Editing a nanobody against BstA

The target was the bacillithiol transferase BstA from Staphylococcus.

Target sequence: MAKDTLNDAIELGINHLLEGYDNWEVASVLDKESDYFPNTLHWQYGHLLTVFELALSMVEQNEVDVGRYNQLFGYGTRPSDWGDAEVPEIDDILEHIKTLPERVGNLTSTQLETELEEPMIGCETLGELIGLNAIHVPLHNGKIEEMTRVLKQV

Starting nanobody: QVQLQESGGGLVQPGGSLRLSCAASGFTFSSHRMYWVRQAPEKGLEWVSTISRDGGITYYKESVKGRFTVSRDNAKNTLYLQMNSLKPEDAAQYYCATMRVTIWSLEIQYRGQGTQVTVSS

Here is the predicted structure of the unmutated complex.
Amino acid sequence: MAKDTLNDAIELGINHLLEGYDNWEVASVLDKESDYFPNTLHWQYGHLLTVFELALSMVEQNEVDVGRYNQLFGYGTRPSDWGDAEVPEIDDILEHIKTLPERVGNLTSTQLETELEEPMIGCETLGELIGLNAIHVPLHNGKIEEMTRVLKQV
Amino acid sequence: QVQLQESGGGLVQPGGSLRLSCAASGFTFSSHRMYWVRQAPEKGLEWVSTISRDGGITYYKESVKGRFTVSRDNAKNTLYLQMNSLKPEDAAQYYCATMRVTIWSLEIQYRGQGTQVTVSS
Repeated sequence: MAKDTLNDAIELGINHLLEGYDNWEVASVLDKESDYFPNTLHWQYGHLLTVFELALSMVEQNEVDVGRYNQLFGYGTRPSDWGDAEVPEIDDILEHIKTLPERVGNLTSTQLETELEEPMIGCETLGELIGLNAIHVPLHNGKIEEMTRVLKQV
Repeated sequence: QVQLQESGGGLVQPGGSLRLSCAASGFTFSSHRMYWVRQAPEKGLEWVSTISRDGGITYYKESVKGRFTVSRDNAKNTLYLQMNSLKPEDAAQYYCATMRVTIWSLEIQYRGQGTQVTVSS
């Protein structure tokens, strides 16, 4: 997939996610816990941002501290483990998400060729990790929409 | 071959100060973002501070901001953590670390054996 096509897909997915926050009224159930889901909607937005910021941190283009964000929103974390941590507000998370298409689009070909320390099949470089993150966006859009629908009814 | 060795821990009263050091070898220190993490008894590893490759950008856990200062000397391959106004909740084994980005996670790549910080009245 050409770089411009990938960047367009990321922008479309991010715009859909940002519009969904309002259109689905996610705010009304943002931190609602349930027996159905291990994480909250707040976590879902934080996690989506975090995986992009982790990738951007490989070339020092992250805008948040990835140590902090990984501890709160990284793979395998959950809100029940947050304790007294200062969790970023949703508005701050959304503002950073809004800038992702531009920040990813500004990555150079040399930056995209940066190798992961522990590559996996199909994901050996920053560019391939960005591609995987691009697929991750619509996955989370679907999760957020359905979680919101369910959480509003319980 | 990669070695990180922390030092400078000890016993201190509340309000006291300690300076931790981390000597690095076996890798190009100046090309790595460095982290301080800590572990209190019966708790998991807790992120404390991050410093960029050239030392120009630093981040801190909210509860230590204003009290701790991370710095590095790339010519000496050494990372530092100045800890002022120490509180009982700062007591932990402190580690310096490098991290690696994996698919959707940040994981410890290398760390040392740690240095113990004890805060008691």

All structures here were predicted, and every outcome was computed from them rather than measured.

The first trial changed W to T at nanobody position 104, in CDR3. The tryptophan lay against target V51, L132 and H136 and hydrogen-bonded to N133 and, backbone to backbone, to Y75. The edit was predicted to be deleterious. No reliable pose emerged, but threonine was probably too small to fill the ring's space.

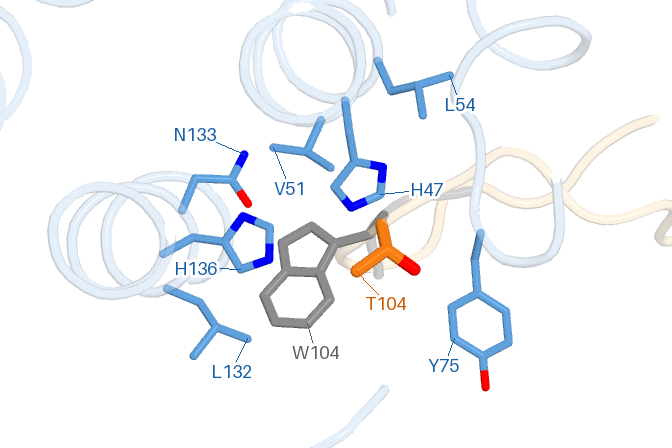
W to T at position 104, with the old side chain gray, the new one orange, and target residues including V51, L132 and H136 blue. Each close-up shows one of several predicted models, with close polar atoms joined by dashes; the text goes by what most predictions agree on, which may be fewer bonds.

Trial 2 changed V to M at position 101, a CDR3 residue resting on target L54 and M58. The modelled interface deteriorated. The variant could not be placed with confidence; perhaps this hydrophobic patch suited a short, branched side chain better than a long one.

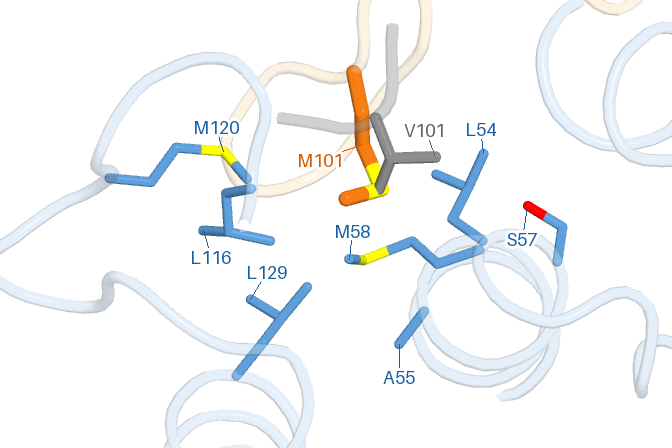
V to M at position 101, near target L54 and M58.

In trial 3, the edit was Y to H at position 35 in CDR1, where tyrosine only grazed target V66 and G67. It was predicted to be deleterious and gave no dependable pose. Such light contacts did not explain the loss.

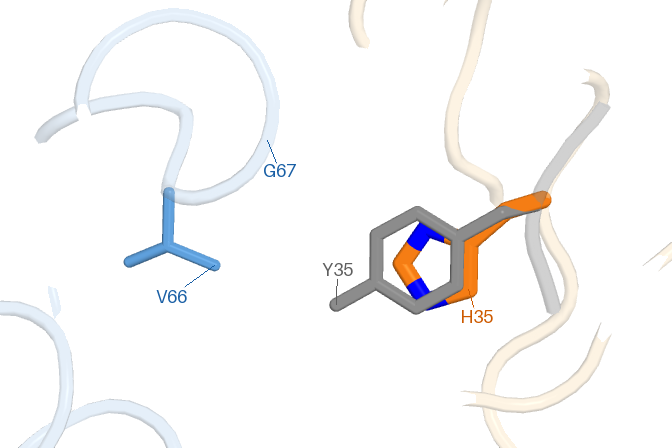
Y to H at position 35, near target V66 and G67.

Trial 4 changed V to K at position 101, again replacing the valine against target L54 and M58. The modelled interface deteriorated, leaving the pose uncertain. Lysine's length, along with a charge among nonpolar neighbours, likely fitted poorly.

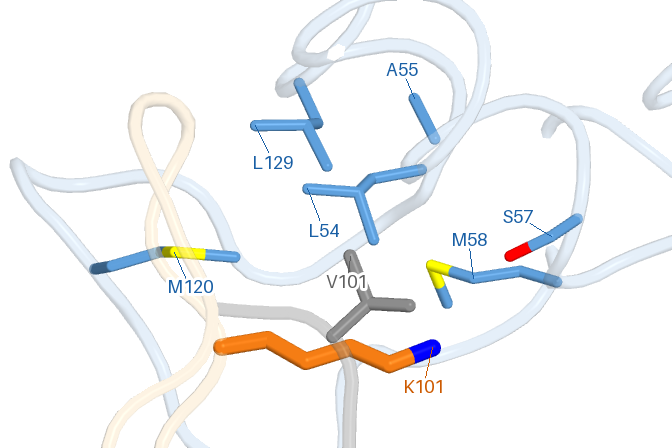
V to K at position 101, near target L54 and M58.

Trial 5 combined R to G at position 53, R to F at position 100 and L to F at position 106. The arginines formed salt bridges with target E60 and E118, respectively, while the leucine touched L54, V66 and N70. Together the edits were predicted to be deleterious. No trustworthy pose resulted, and although losing the salt bridges was a plausible cause, no edit could be singled out.

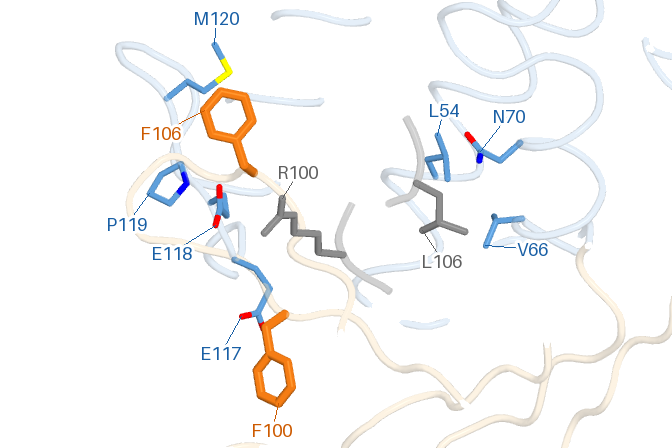
R to F at position 100 and L to F at position 106, overlaid on the earlier pose near target E118, L54 and N70.

Trial 6 changed I to P at position 103 in CDR3, where isoleucine met target M120, C123 and L132. The modelled interface improved, and this variant became the parent sequence. Proline touched target M120, I121, L129 and L132. Nearby, binder T102 and W104 gained packing, although W104 lost its hydrogen bond to target N133 and binder R100 lost its packing against E118. The compact ring may have fitted this hydrophobic surface while stiffening the loop.

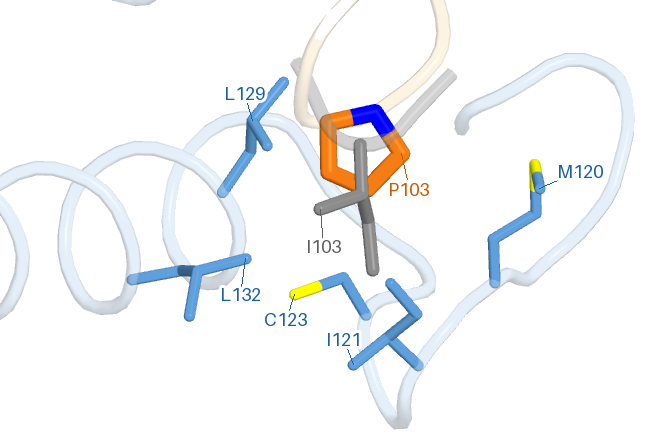
I to P at position 103, near target M120, L129 and L132.

Trial 7 brought together Y to H at position 59, R to K at position 100 and T to K at position 102. Tyrosine had touched target V64 and D65, arginine had touched E117 and paired with E118, and threonine had rested on M120. The combination was predicted to be beneficial and was carried forward. Binder H59 hydrogen-bonded to target D65, and both lysines formed salt bridges with E118. Binder W104 regained its bond to N133, while the loop gave up packing on target I121 and Y75. Added positive charge beside the glutamates may have helped, but no edit was tested alone.

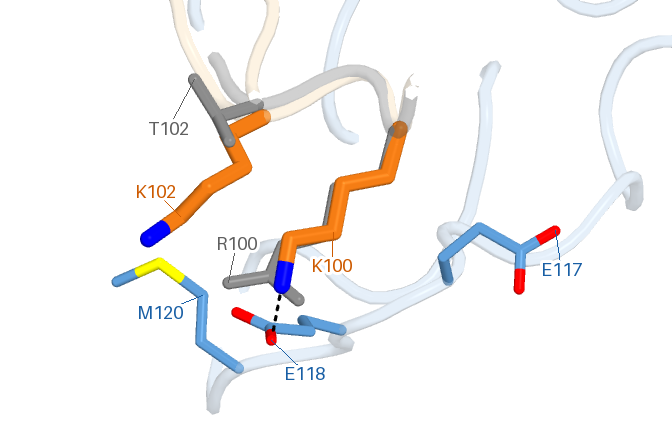
R to K at position 100 and T to K at position 102, near target E117, E118 and M120.

Trial 8 changed K to F at position 100, where lysine lay against target E117 and formed a salt bridge with E118. The modelled interface deteriorated sharply. No reliable pose remained, plausibly because phenylalanine offered these acidic residues no opposite charge.

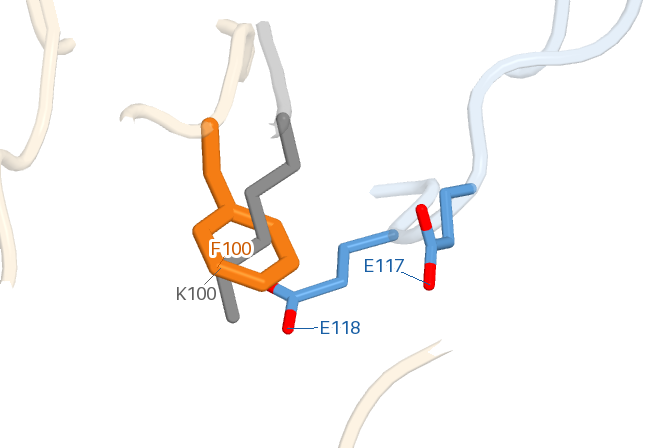
K to F at position 100, near target E117 and E118.

In trial 9, S to G at position 105 replaced a CDR3 serine that brushed target L54, N70 and Y75. This was predicted to be strongly deleterious. Glycine still brushed L54 and N70, so the contacts explained little. Its greater backbone freedom may have loosened the loop between binder W104 and L106.

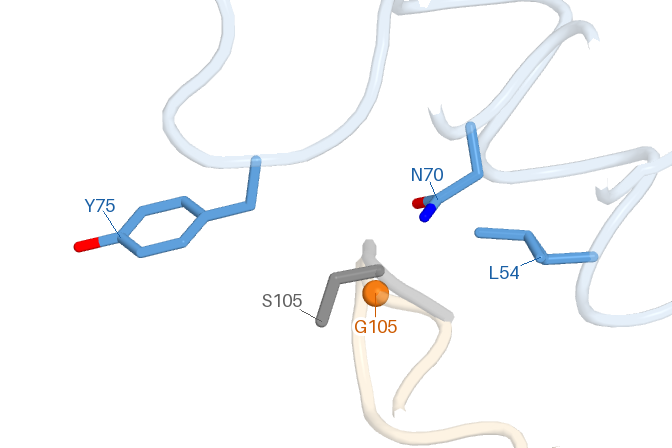
S to G at position 105, near target L54, N70 and Y75.

Trial 10 combined Y to F at position 35, K to R at position 100 and P to L at position 103. Tyrosine had grazed target V66 and G67, lysine had engaged E117 and E118, and proline had touched M120, L129 and L132. The modelled interface deteriorated. Phenylalanine grazed only G67, arginine kept the E118 bridge but left E117, and leucine missed L129. Binder R53 and W104 also lost packing against target E60 and L132, respectively. The fit seemed looser, with no single edit clearly responsible.

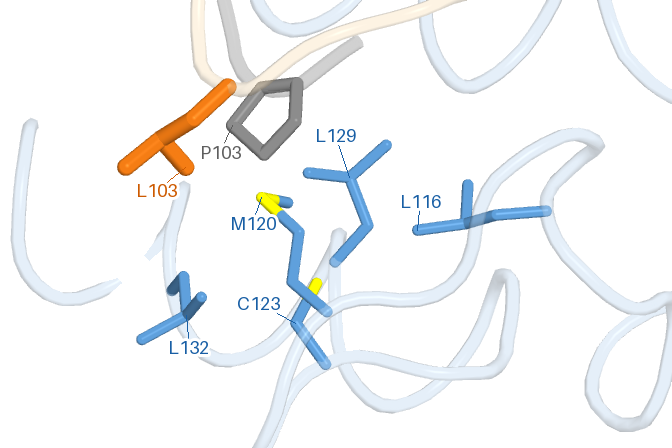
P to L at position 103, near target M120, L129 and L132.

Trial 11 changed V to Y at position 101, where valine still sat on target L54 and M58. The prediction was strongly deleterious, with no credible placement. Like methionine and lysine, tyrosine was probably too large for the site.

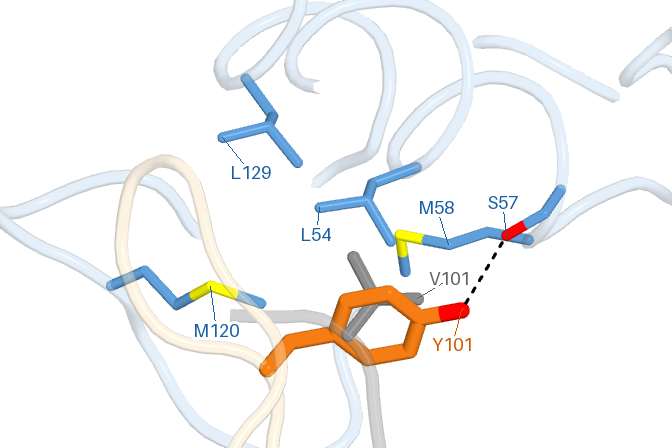
V to Y at position 101, near target L54 and M58.

In trial 12, P to G at position 103 replaced the ring lying against target M120, L129 and L132. The modelled interface deteriorated. Glycine only skimmed M120 and L129, and binder K100 lost its packing against target E117. Both nonpolar surface and loop rigidity were probably sacrificed.

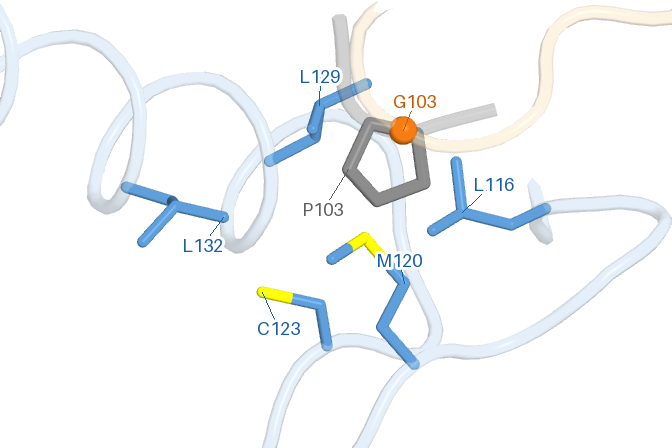
P to G at position 103, near target M120, L129 and L132.

Trial 13 changed R to Q at position 33 in CDR1. In the parent sequence, this arginine hydrogen-bonded to target N62. The edit was predicted to be beneficial and was kept. Glutamine hydrogen-bonded to the backbone of target S57 and leaned on E60, while binder R53 gained a backbone hydrogen bond to E60. The shorter, neutral side chain may have let both loops settle against the target.

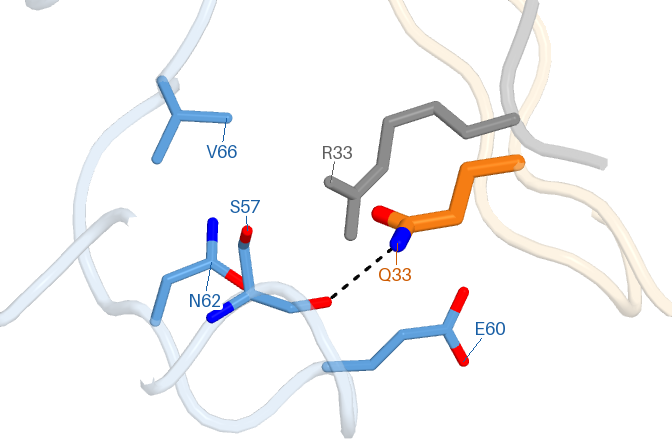
R to Q at position 33, near target S57, E60 and N62.

Trial 14 changed P to W at position 103, where proline still contacted target M120, L129 and L132. The modelled interface deteriorated greatly. The new tryptophan kept those partners, added V51, I121 and H136, and hydrogen-bonded to N133. However, binder W104 lost its hold on V51, L132 and N133. The new ring apparently competed for its neighbour's site, a cost that fresh packing by binder K102 on M120 and W104 on Y75 did not offset.

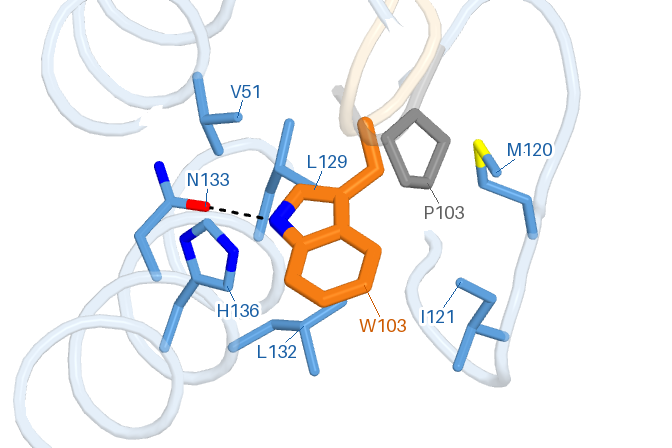
P to W at position 103, near target V51, M120, L132 and N133.

Trial 15 combined S to N at position 52, V to F at position 101 and S to N at position 105. Binder S52 had grazed target E60, valine had rested on L54 and M58, and binder S105 had brushed L54, N70 and Y75. The set was predicted to be strongly deleterious, and its pose was unresolved. Crowding at position 101 would fit the earlier trials, though the other edits could have contributed.

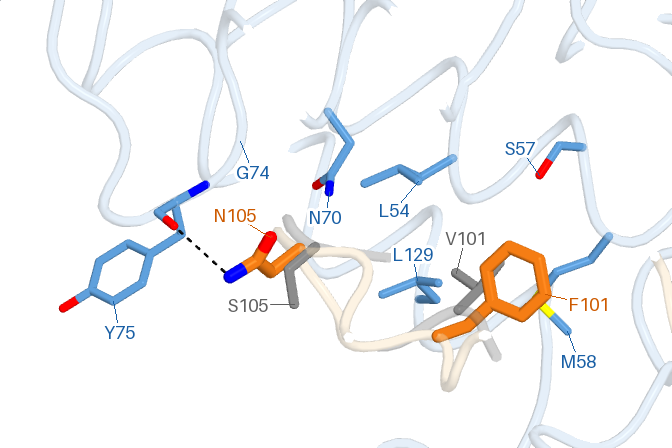
V to F at position 101 and S to N at position 105, near target L54, M58, N70 and Y75.

The best design was the parent sequence from trial 13, whose modelled interface was confidently predicted and greatly improved over the start. It carried R to Q at position 33, Y to H at position 59, R to K at position 100, T to K at position 102 and I to P at position 103.

Final sequence: QVQLQESGGGLVQPGGSLRLSCAASGFTFSSHQMYWVRQAPEKGLEWVSTISRDGGITHYKESVKGRFTVSRDNAKNTLYLQMNSLKPEDAAQYYCATMKVKPWSLEIQYRGQGTQVTVSS

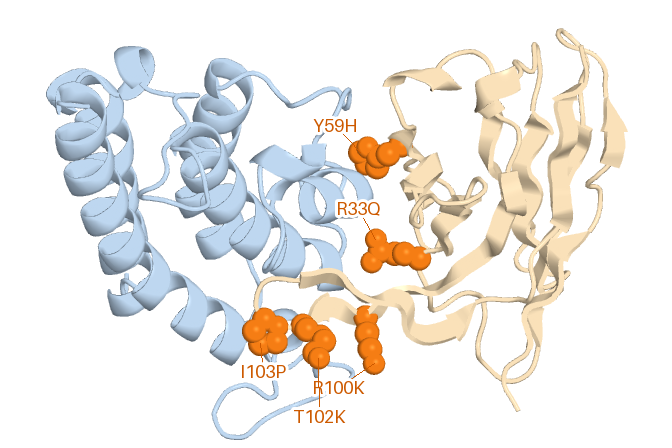
The final complex, with the target pale blue, the binder pale orange and side chains that differ from the start as orange spheres.

Overall, the predictions favored a CDR3 with closely fitted hydrophobic side chains: a small valine at 101 against target L54 and M58, a compact proline at 103 against M120, L129 and L132, and a large tryptophan at 104 against V51, L132 and H136. They favored positive charge facing target E118, at binder position 100 and possibly 102, and a neutral glutamine at 33 beside target S57 and E60. The best model also placed binder L106 against target L54, V66 and N70, binder R53 against E60, and binder W47, T50 and H59 around D65, although none of these was tested alone.

The predictions argued against larger side chains at 101, glycine or tryptophan at 103, a small residue at 104 and an uncharged aromatic at 100. They also favored keeping binder Y35 and S105, which mattered despite scarcely touching the target.